Binding a Ridged, Arginine-Rich Surface on a SpoVG Family Protein

How does a small helical protein hold on to a surface that is greasy in one spot and strongly charged in the next? That is the problem posed by this site on a SpoVG family protein from Clostridiaceae. An exposed phenylalanine invites hydrophobic packing, strand and loop backbone offers hydrogen bonds, and several arginines and a lysine ask for negative or polar partners. A binder has to satisfy all three at once.

The binder here is a 69-residue minibinder. Structures and outcomes alike are computed, not measured: each ranking reflects how favorably a structure prediction model judges the interface of that variant. Each variant is compared with the template, meaning the best design so far.

Target sequence: MCFIYAILYKNIKAYIRSGRILEISNIRISKSGSLLKDNPNNRILAYVAVTLDNSIRLDDIRIVNGDNGIFLGFPTRLRKNGSRKNVVYPISREARAAITNAVMSKYRGEDVSVTSLTK
Starting binder sequence: DEDDEDEIRNALNMVEFFMEQGNSLSEAARSVLESGQVEDRGWELAEQFANAGDSPEAVEEFIRLIEAA

Folding the sequences together gives this model.
């Protein structure tokens, strides 16, 4: 009993002090119908820009209709050897989910208030 | 190598994302390969799972990797 309670309390305090949930705001979506050059089976549905934690603007995100589901494409650049390098992308499960859920909720357009995308 | 770790995490998270949409592990991994969103070590990882035939062993390994990342 005491160990579980102490662990929960310690984790709650650490979360409050050090960890923050990534805030997604100011989502702009520009509809498109183009194909991905690297994979013509993948259709770009829209271009997206978002603001992270009211502090960082992330632009040139794509909503892609792929063969096995819709996904977000994050910006890449072409290397000199012809391969692609990711320029900016989420590296945690939580960040990817937060961005994806916020963008897709607004993209559907039917339930903006539920998404709490921003005020 | 720190770059390798981030590349692997990116690939794992994308495979997981496609699986959450109802795809099998190999289907998800193939979609990740076709996305143009993975490179180098992430590419190799996705290729491994795309070729693994959805065996229980592959799924178990994937879960282990996701939990470690």
């Amino acid at each position: 009993m005491c160990f579980i309670y102490a662990i929960l309390y310690k984790n709650i305090k650490a979360y409050i002090r050090s960890g923050r949930i990534l805030e997604i705001s100011n989502i702009r979506i520009s509809k498109s119908g183009s194909l991905l050059k690297d994979n013509p089976n993948n259709r770009i549905l829209a271009y997206v820009a978002v603001t992270l934690d009211n502090s960082i603007r992330l632009d040139d995100i794509r909503i892609v209709n792929g063969d096995n589901g819709i996904f977000l494409g994050f910006p890449t650049r072409l290397r000199k050897n012809g391969s692609r390098k990711n320029v900016v992308y989420p590296i945690s499960r939580e960040a990817r989910a937060a961005i994806t859920n916020a963008v897709m909720s607004k993209y559907r357009g039917e339930d903006v208030s539920v998404t709490s995308l921003t005020k | 190598d720190e770059d390798d770790e981030d590349e692997i995490r990116n690939a794992l998270n994308m495979v997981e994302f496609f699986m959450e949409q109802g795809n099998s592990l190999s289907e998800a991994a193939r979609s990740v390969l076709e996305s143009g969103q993975v490179e180098d070590r992430g590419w190799e990882l996705a290729e491994q799972f795309a070729n693994a035939g959805d065996s229980p062993e592959a799924v178990e390994e994937f879960i282990r990797l996701i939990e470690a990342a």

On the target, the greasy spot is F71, beside N68, G69 and I70. R93 and R96 lie on a helix, I91 on the loop before it, and R79 and K85 on strands. The binder meets them mostly through its helix 1, with help from helix 2 and the loop that follows.

Problem: R9 is a long, charged residue on helix 1. What does a short, greasy side chain do there, as in R9V?
Solution: R9V is predicted to weaken binding, and the template stays as it was. The arginine's side chain hydrogen-bonds to the target's I91 backbone, which valine cannot do. The model gives no reliable placement for V9, however, so the contacts cannot settle the cause.

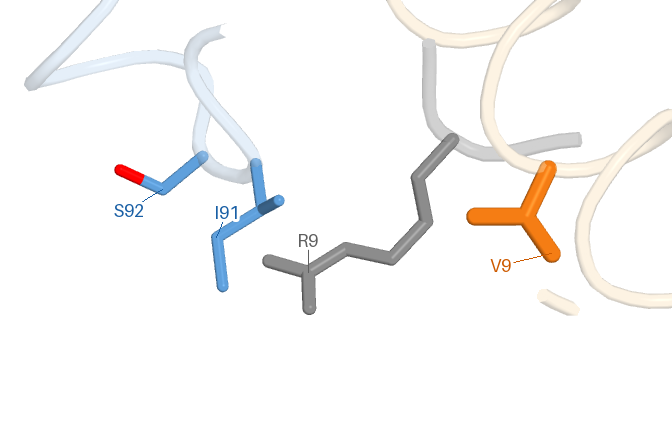
R9V, with the old side chain in gray, the new one in orange and target residues I91 and S92 in blue. The close-ups each come from a single predicted structure, whose polar contacts are dashed; the text counts only contacts that most of the models share.

Problem: F17 is an aromatic residue on helix 1. What if it becomes flexible methionine, F17M?
Solution: F17M is computed to be favorable and joins the template. F17 packs against the target's F71 and T100, while M17 keeps only F71. Elsewhere, the binder's E39 gains a salt bridge with R79. Methionine is still greasy enough for F71, which probably lets the swap work, though the contacts don't show why it is better.

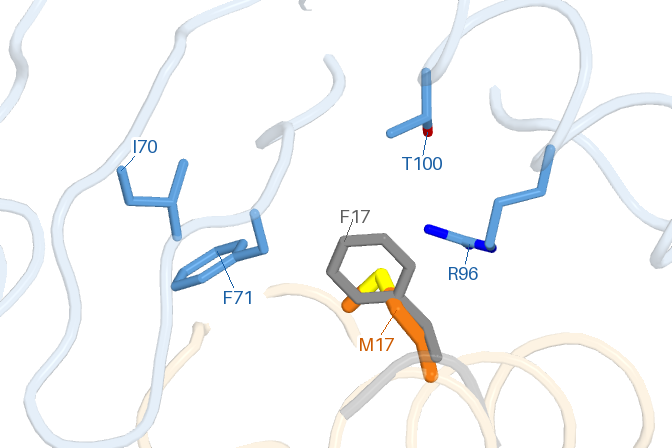
F17M beside target residues I70, F71, R96 and T100.

Problem: S35 is a small residue on helix 2. What follows from a long, greasy one, S35M?
Solution: Predicted binding is greatly reduced, so S35 stays. The serine sits against the target's F71, and the model finds no dependable position for the methionine. A likely reason is size: the space that suits serine may not hold a much larger side chain.

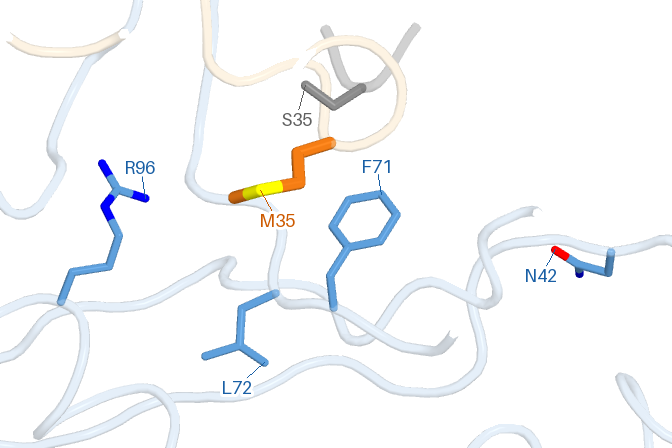
S35M beside target residues N42, F71, L72 and R96.

Problem: N13 is a polar residue on helix 1. Can a smaller polar residue replace it, as in N13S?
Solution: N13S ranks higher than the template and is carried forward. N13 hydrogen-bonds to the I91 backbone and packs on R93. S13 keeps R93 and trades the other contact for a hydrogen bond to R96. The binder's M14 also reaches F71, and I66 reaches R93. Serine's small, polar side chain seems to suit this arginine-lined spot.

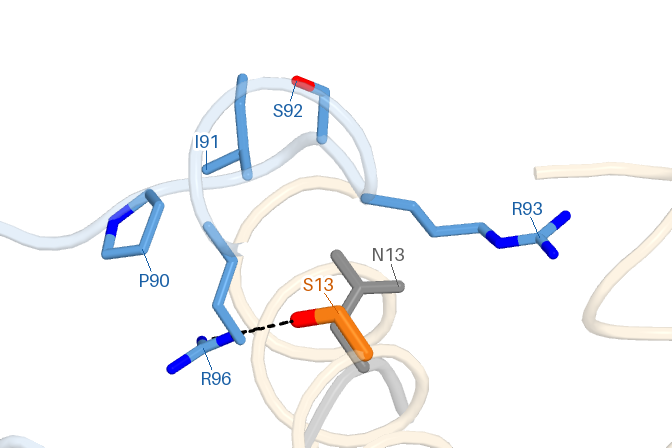
N13S beside target residues P90, I91, S92, R93 and R96.

Problem: The template has changed since S35M was first tried. How does the same mutation fare now?
Solution: S35M is again inferior by a wide margin, and the template keeps S35. This time the methionine does pack on F71, but M14 and M17 both lose that same residue, and F18 loses N68. The bulkier side chain appears to claim space that its neighbors were using.

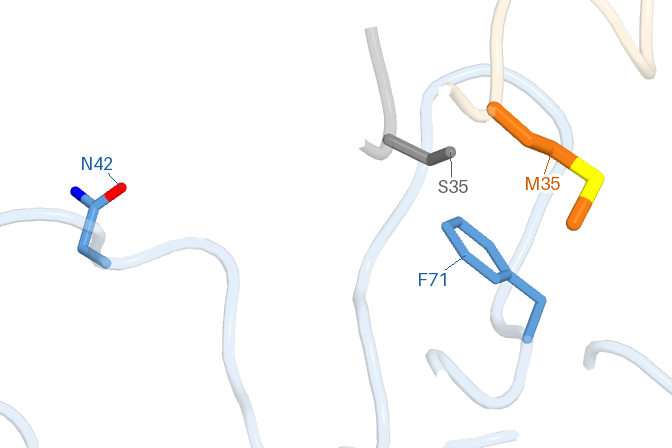
S35M on the updated template, beside target residues N42 and F71.

Problem: N10 is a polar residue on helix 1. What does rigid proline do in its place, N10P?
Solution: N10P is computed to be unfavorable and is not kept. N10 packs on Y89 and hydrogen-bonds to R96 through both backbone and side chain. P10 keeps Y89 and the backbone bond and adds I91, but has no side-chain group to hydrogen-bond with R96. R9 also loses its bond to the I91 backbone, and E16 its packing on R93. The missing polar group is a plausible part of the cost.

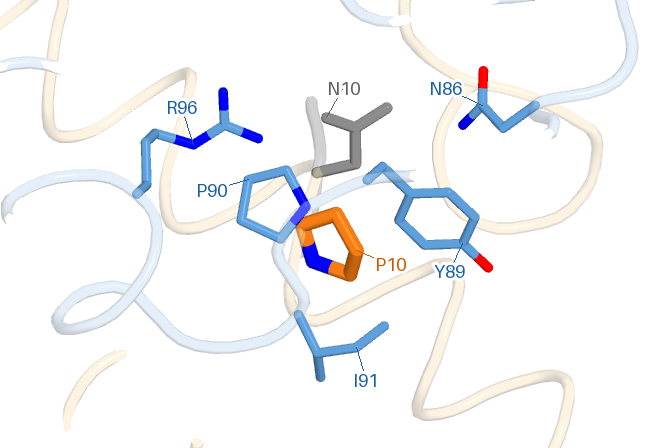
N10P beside target residues N86, Y89, P90, I91 and R96.

Problem: E16 is a negatively charged residue on helix 1. What if a large aromatic takes over, E16W?
Solution: E16W is predicted to strengthen binding and becomes part of the template. The glutamate forms a salt bridge with R93. The tryptophan gives that up but still packs on R93, and adds I7, K10 and N11, with a hydrogen bond to N11. Aromatic rings interact well with positive charge, which may make up for the lost salt bridge.

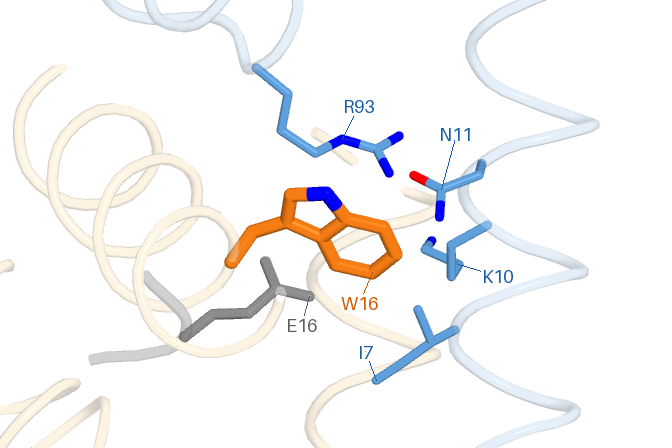
E16W beside target residues I7, K10, N11 and R93.

Problem: Position 13 on helix 1 now holds serine. What does proline do there, S13P?
Solution: S13P ranks far lower, so the serine remains. P13 still touches R93 and gains S92, but the hydrogen bond to R96 disappears, and M17 no longer packs on R96. Proline has neither a polar side chain nor a backbone N–H to support the helix, and either lack could contribute.

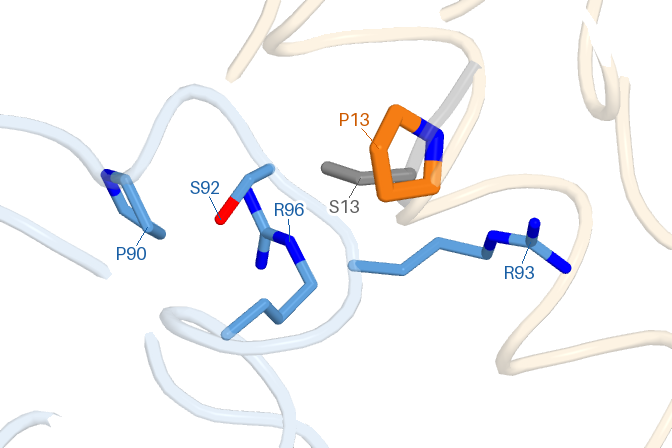
S13P beside target residues P90, S92, R93 and R96.

Problem: W16, on helix 1, is the largest aromatic available. Does a smaller one do the same job, W16F?
Solution: Predicted binding is essentially unchanged, and the template keeps W16. The phenylalanine gives up I7, K10 and N11 but still packs on R93. The extra reach of tryptophan therefore seems to matter little, and an aromatic ring against R93 may be enough.

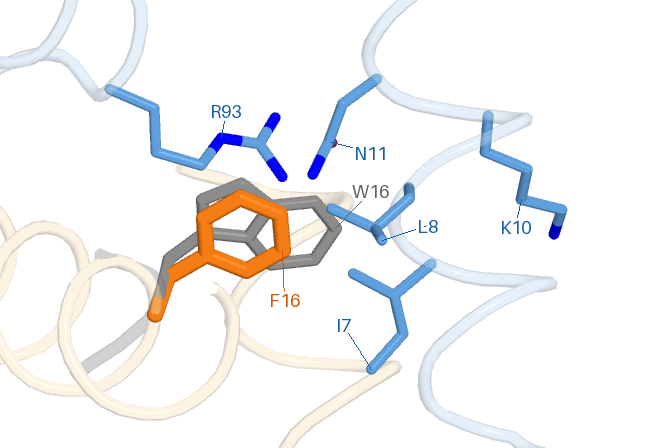
W16F beside target residues I7, L8, K10, N11 and R93.

Problem: S31 is a small polar residue on helix 2. What happens with a branched, greasy one, S31I?
Solution: S31I scores level with the template, which is left alone. The hydrogen bond from S31 to N68 gives way to packing on N68, and the predicted pose shifts. M17 loses F71, and F18 loses N68 and G69. In return, E7 pairs with K85, Q37 packs on F71 and E39 hydrogen-bonds to N86. The gains may roughly offset the losses.

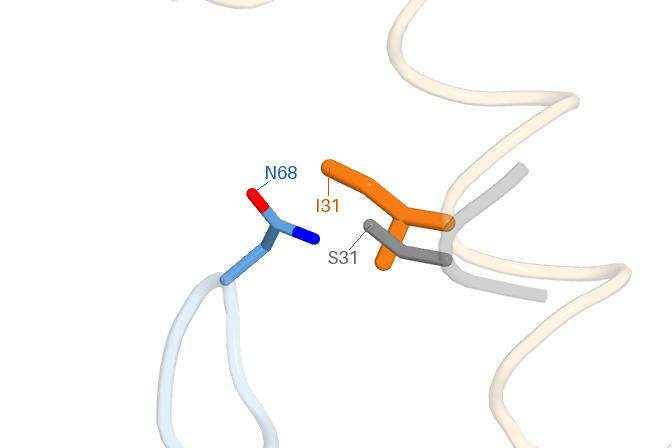
S31I beside target residue N68.

Problem: F18 is an aromatic residue on helix 1. What if it turns polar, F18Q?
Solution: F18Q is inferior by the score and is dropped. The phenylalanine packs on N68, G69 and F71, whereas the glutamine holds no steady contact with the target. M14 and M17 also lose F71, although M17 picks up A97 and T100. A polar side chain is a poor match for greasy F71, which probably explains much of the drop.

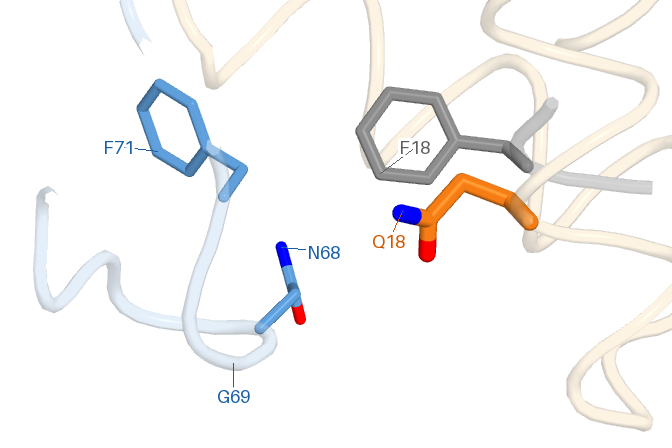
F18Q beside target residues N68, G69 and F71.

Problem: Back at S31 on helix 2, what does leucine do, S31L?
Solution: S31L is predicted to weaken binding, and S31 stays. As with isoleucine, the hydrogen bond to N68 becomes packing, M17 loses F71, and F18 loses N68 and G69. Here, though, no new contacts appear elsewhere. That may be why two such similar side chains part ways, since the lost hydrogen bond is common to both.

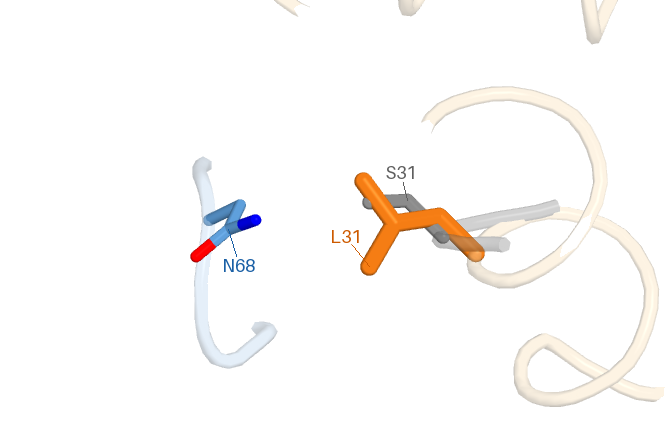
S31L beside target residue N68.

Problem: Q37 is a neutral polar residue in the loop after helix 2. What does a shorter, negatively charged one do, Q37D?
Solution: Q37D ranks lower than the template and is not adopted. D37 gains a salt bridge with R62 and keeps G73 and the F74 backbone, but the loop's backbone hydrogen bond to N86 is lost. So is E39's bond to the N86 backbone, along with contacts from N10 and F18. One new charge pair apparently does not repay that disruption.

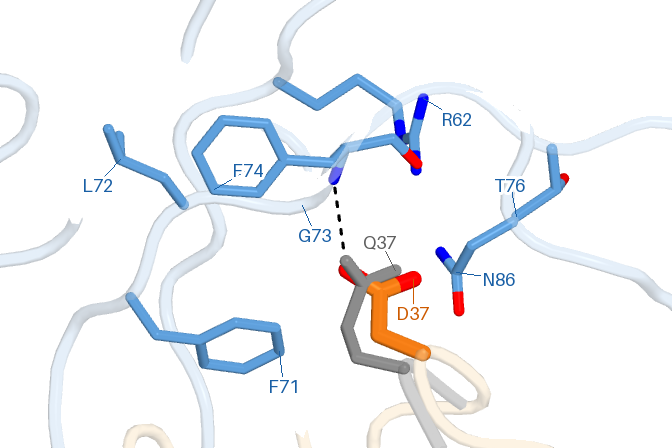
Q37D beside target residues R62, F71, L72, G73, F74, T76 and N86.

Problem: D3 is a negatively charged residue near the start of helix 1. Can a neutral aromatic stand in, D3Y?
Solution: D3Y is computed to be unfavorable, so D3 is retained. The aspartate forms a salt bridge with K85, while the tyrosine has no steady target contact. Losing the negative charge opposite a lysine is the likely cost.

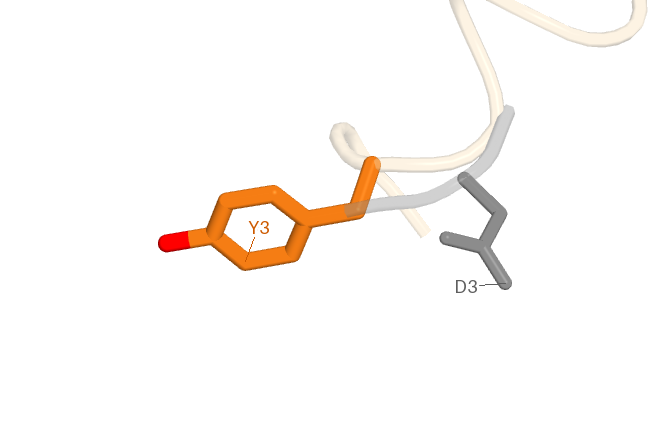
D3Y, with the old binder laid onto the new pose and no target residue close enough to be drawn.

Problem: E7 is another negative charge on helix 1. What if it is neutralized, E7Q?
Solution: E7Q is superior by the score and enters the template, which now carries E7Q, N13S, E16W and F17M. E7 lies only at the margin of K85 and Y89, and Q7 makes no lasting contact either. The contacts do not explain the gain.

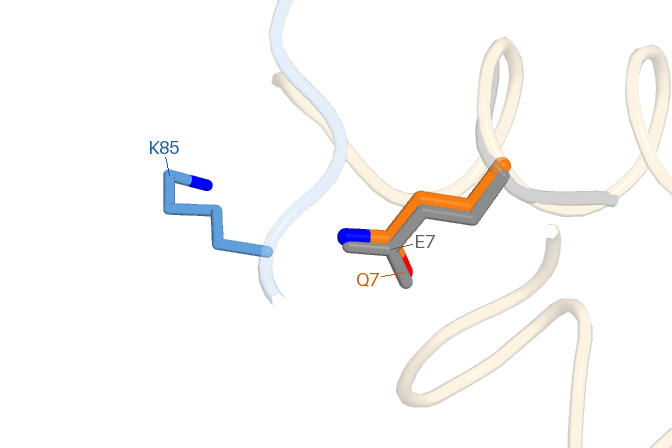
E7Q beside target residue K85.

Problem: M17 sits on helix 1 as a greasy residue. What does a polar aromatic do there, M17H?
Solution: M17H leaves predicted binding about where it was, and M17 stays. The histidine keeps F71, loses R96 and gains a hydrogen bond to the I70 backbone. That new bond may balance the lost packing.

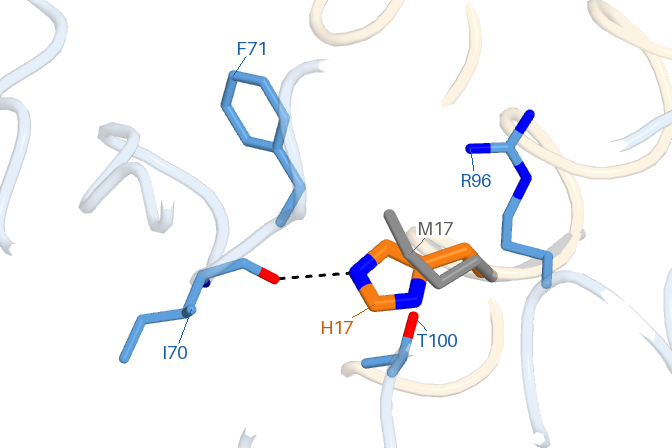
M17H, with the old binder laid onto the new pose, beside target residues I70, F71, R96 and T100.

Problem: R9 on helix 1 has already been tried as valine. What about the smaller alanine, R9A?
Solution: R9A is neither better nor worse by the score, and the template keeps R9. The hydrogen bond to the I91 backbone goes, but A9 still packs on I91, and D6 now packs on Y89. On this template, losing the arginine's bond is not costly by itself, so it may not account for the valine result either.

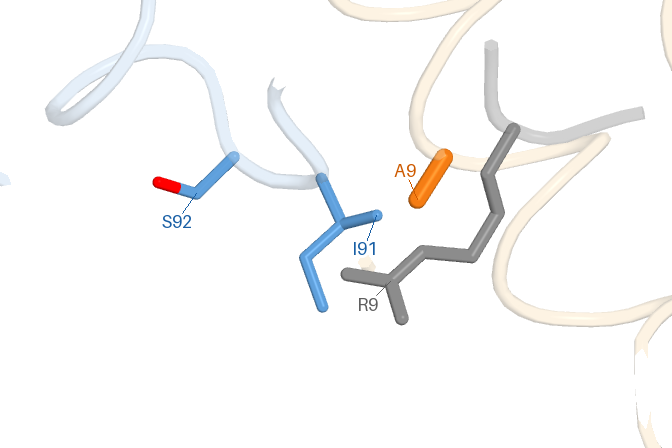
R9A beside target residues I91 and S92.

Problem: S35 on helix 2 has met only a long replacement. How does a slightly larger one fare, S35T?
Solution: Predicted binding is reduced, and S35 holds its place. T35 still packs on F71, S31 gains N68 and Q37 gains F74. Against that, N10 loses its backbone hydrogen bond to R96, and M14 loses F71. Threonine is also polar, so its added bulk is the likelier problem.

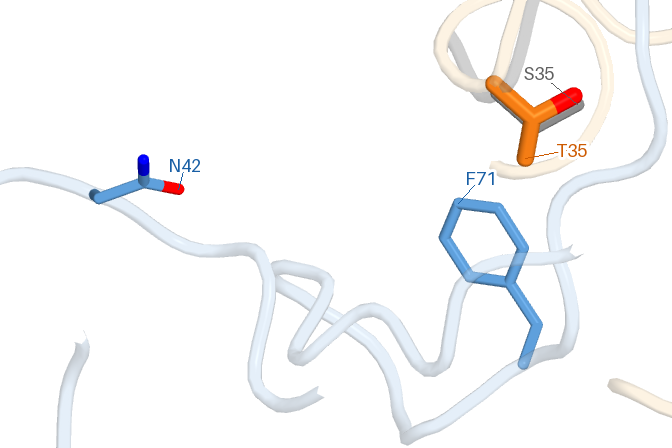
S35T beside target residues N42 and F71.

The best design overall is the template with E7Q, N13S, E16W and F17M. It ranks far above the starting design, and its predicted interface is confident.

Final binder sequence: DEDDEDQIRNALSMVWMFMEQGNSLSEAARSVLESGQVEDRGWELAEQFANAGDSPEAVEEFIRLIEAA

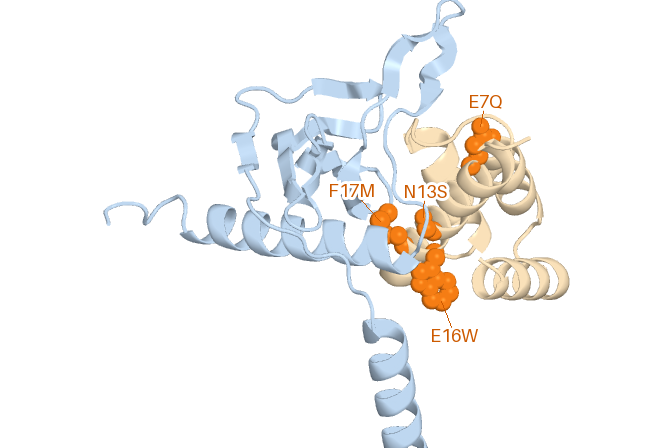
The whole final complex, with the target in pale blue, the binder in pale orange and the side chains that differ from the start as orange spheres.

What does this target want from a binder? Around F71, the predictions favor a greasy side chain at position 18, where glutamine loses ground. Position 17 is more flexible: methionine ranks above phenylalanine, and histidine matches methionine. Position 35 should stay small, since both threonine and methionine rank below serine.

Facing R93 and R96, the predictions favor asparagine at position 10, serine at 13 and an aromatic at 16, where tryptophan and phenylalanine do equally well. Proline is best avoided at 10 and 13. Near K85, a negative charge is favored at position 3 but not needed at 7. At the loop, glutamine at 37 ranks above aspartate, so an added charge is no sure gain even on a basic surface.

Two positions call for caution. Position 9 accepts alanine but not valine, and position 31 accepts isoleucine but not leucine, though the two variants at position 9 were judged on different templates. The broader lesson is to match greasy to greasy at F71, keep helix 2 slim beside it, and check whether a new contact costs the binder others it already had.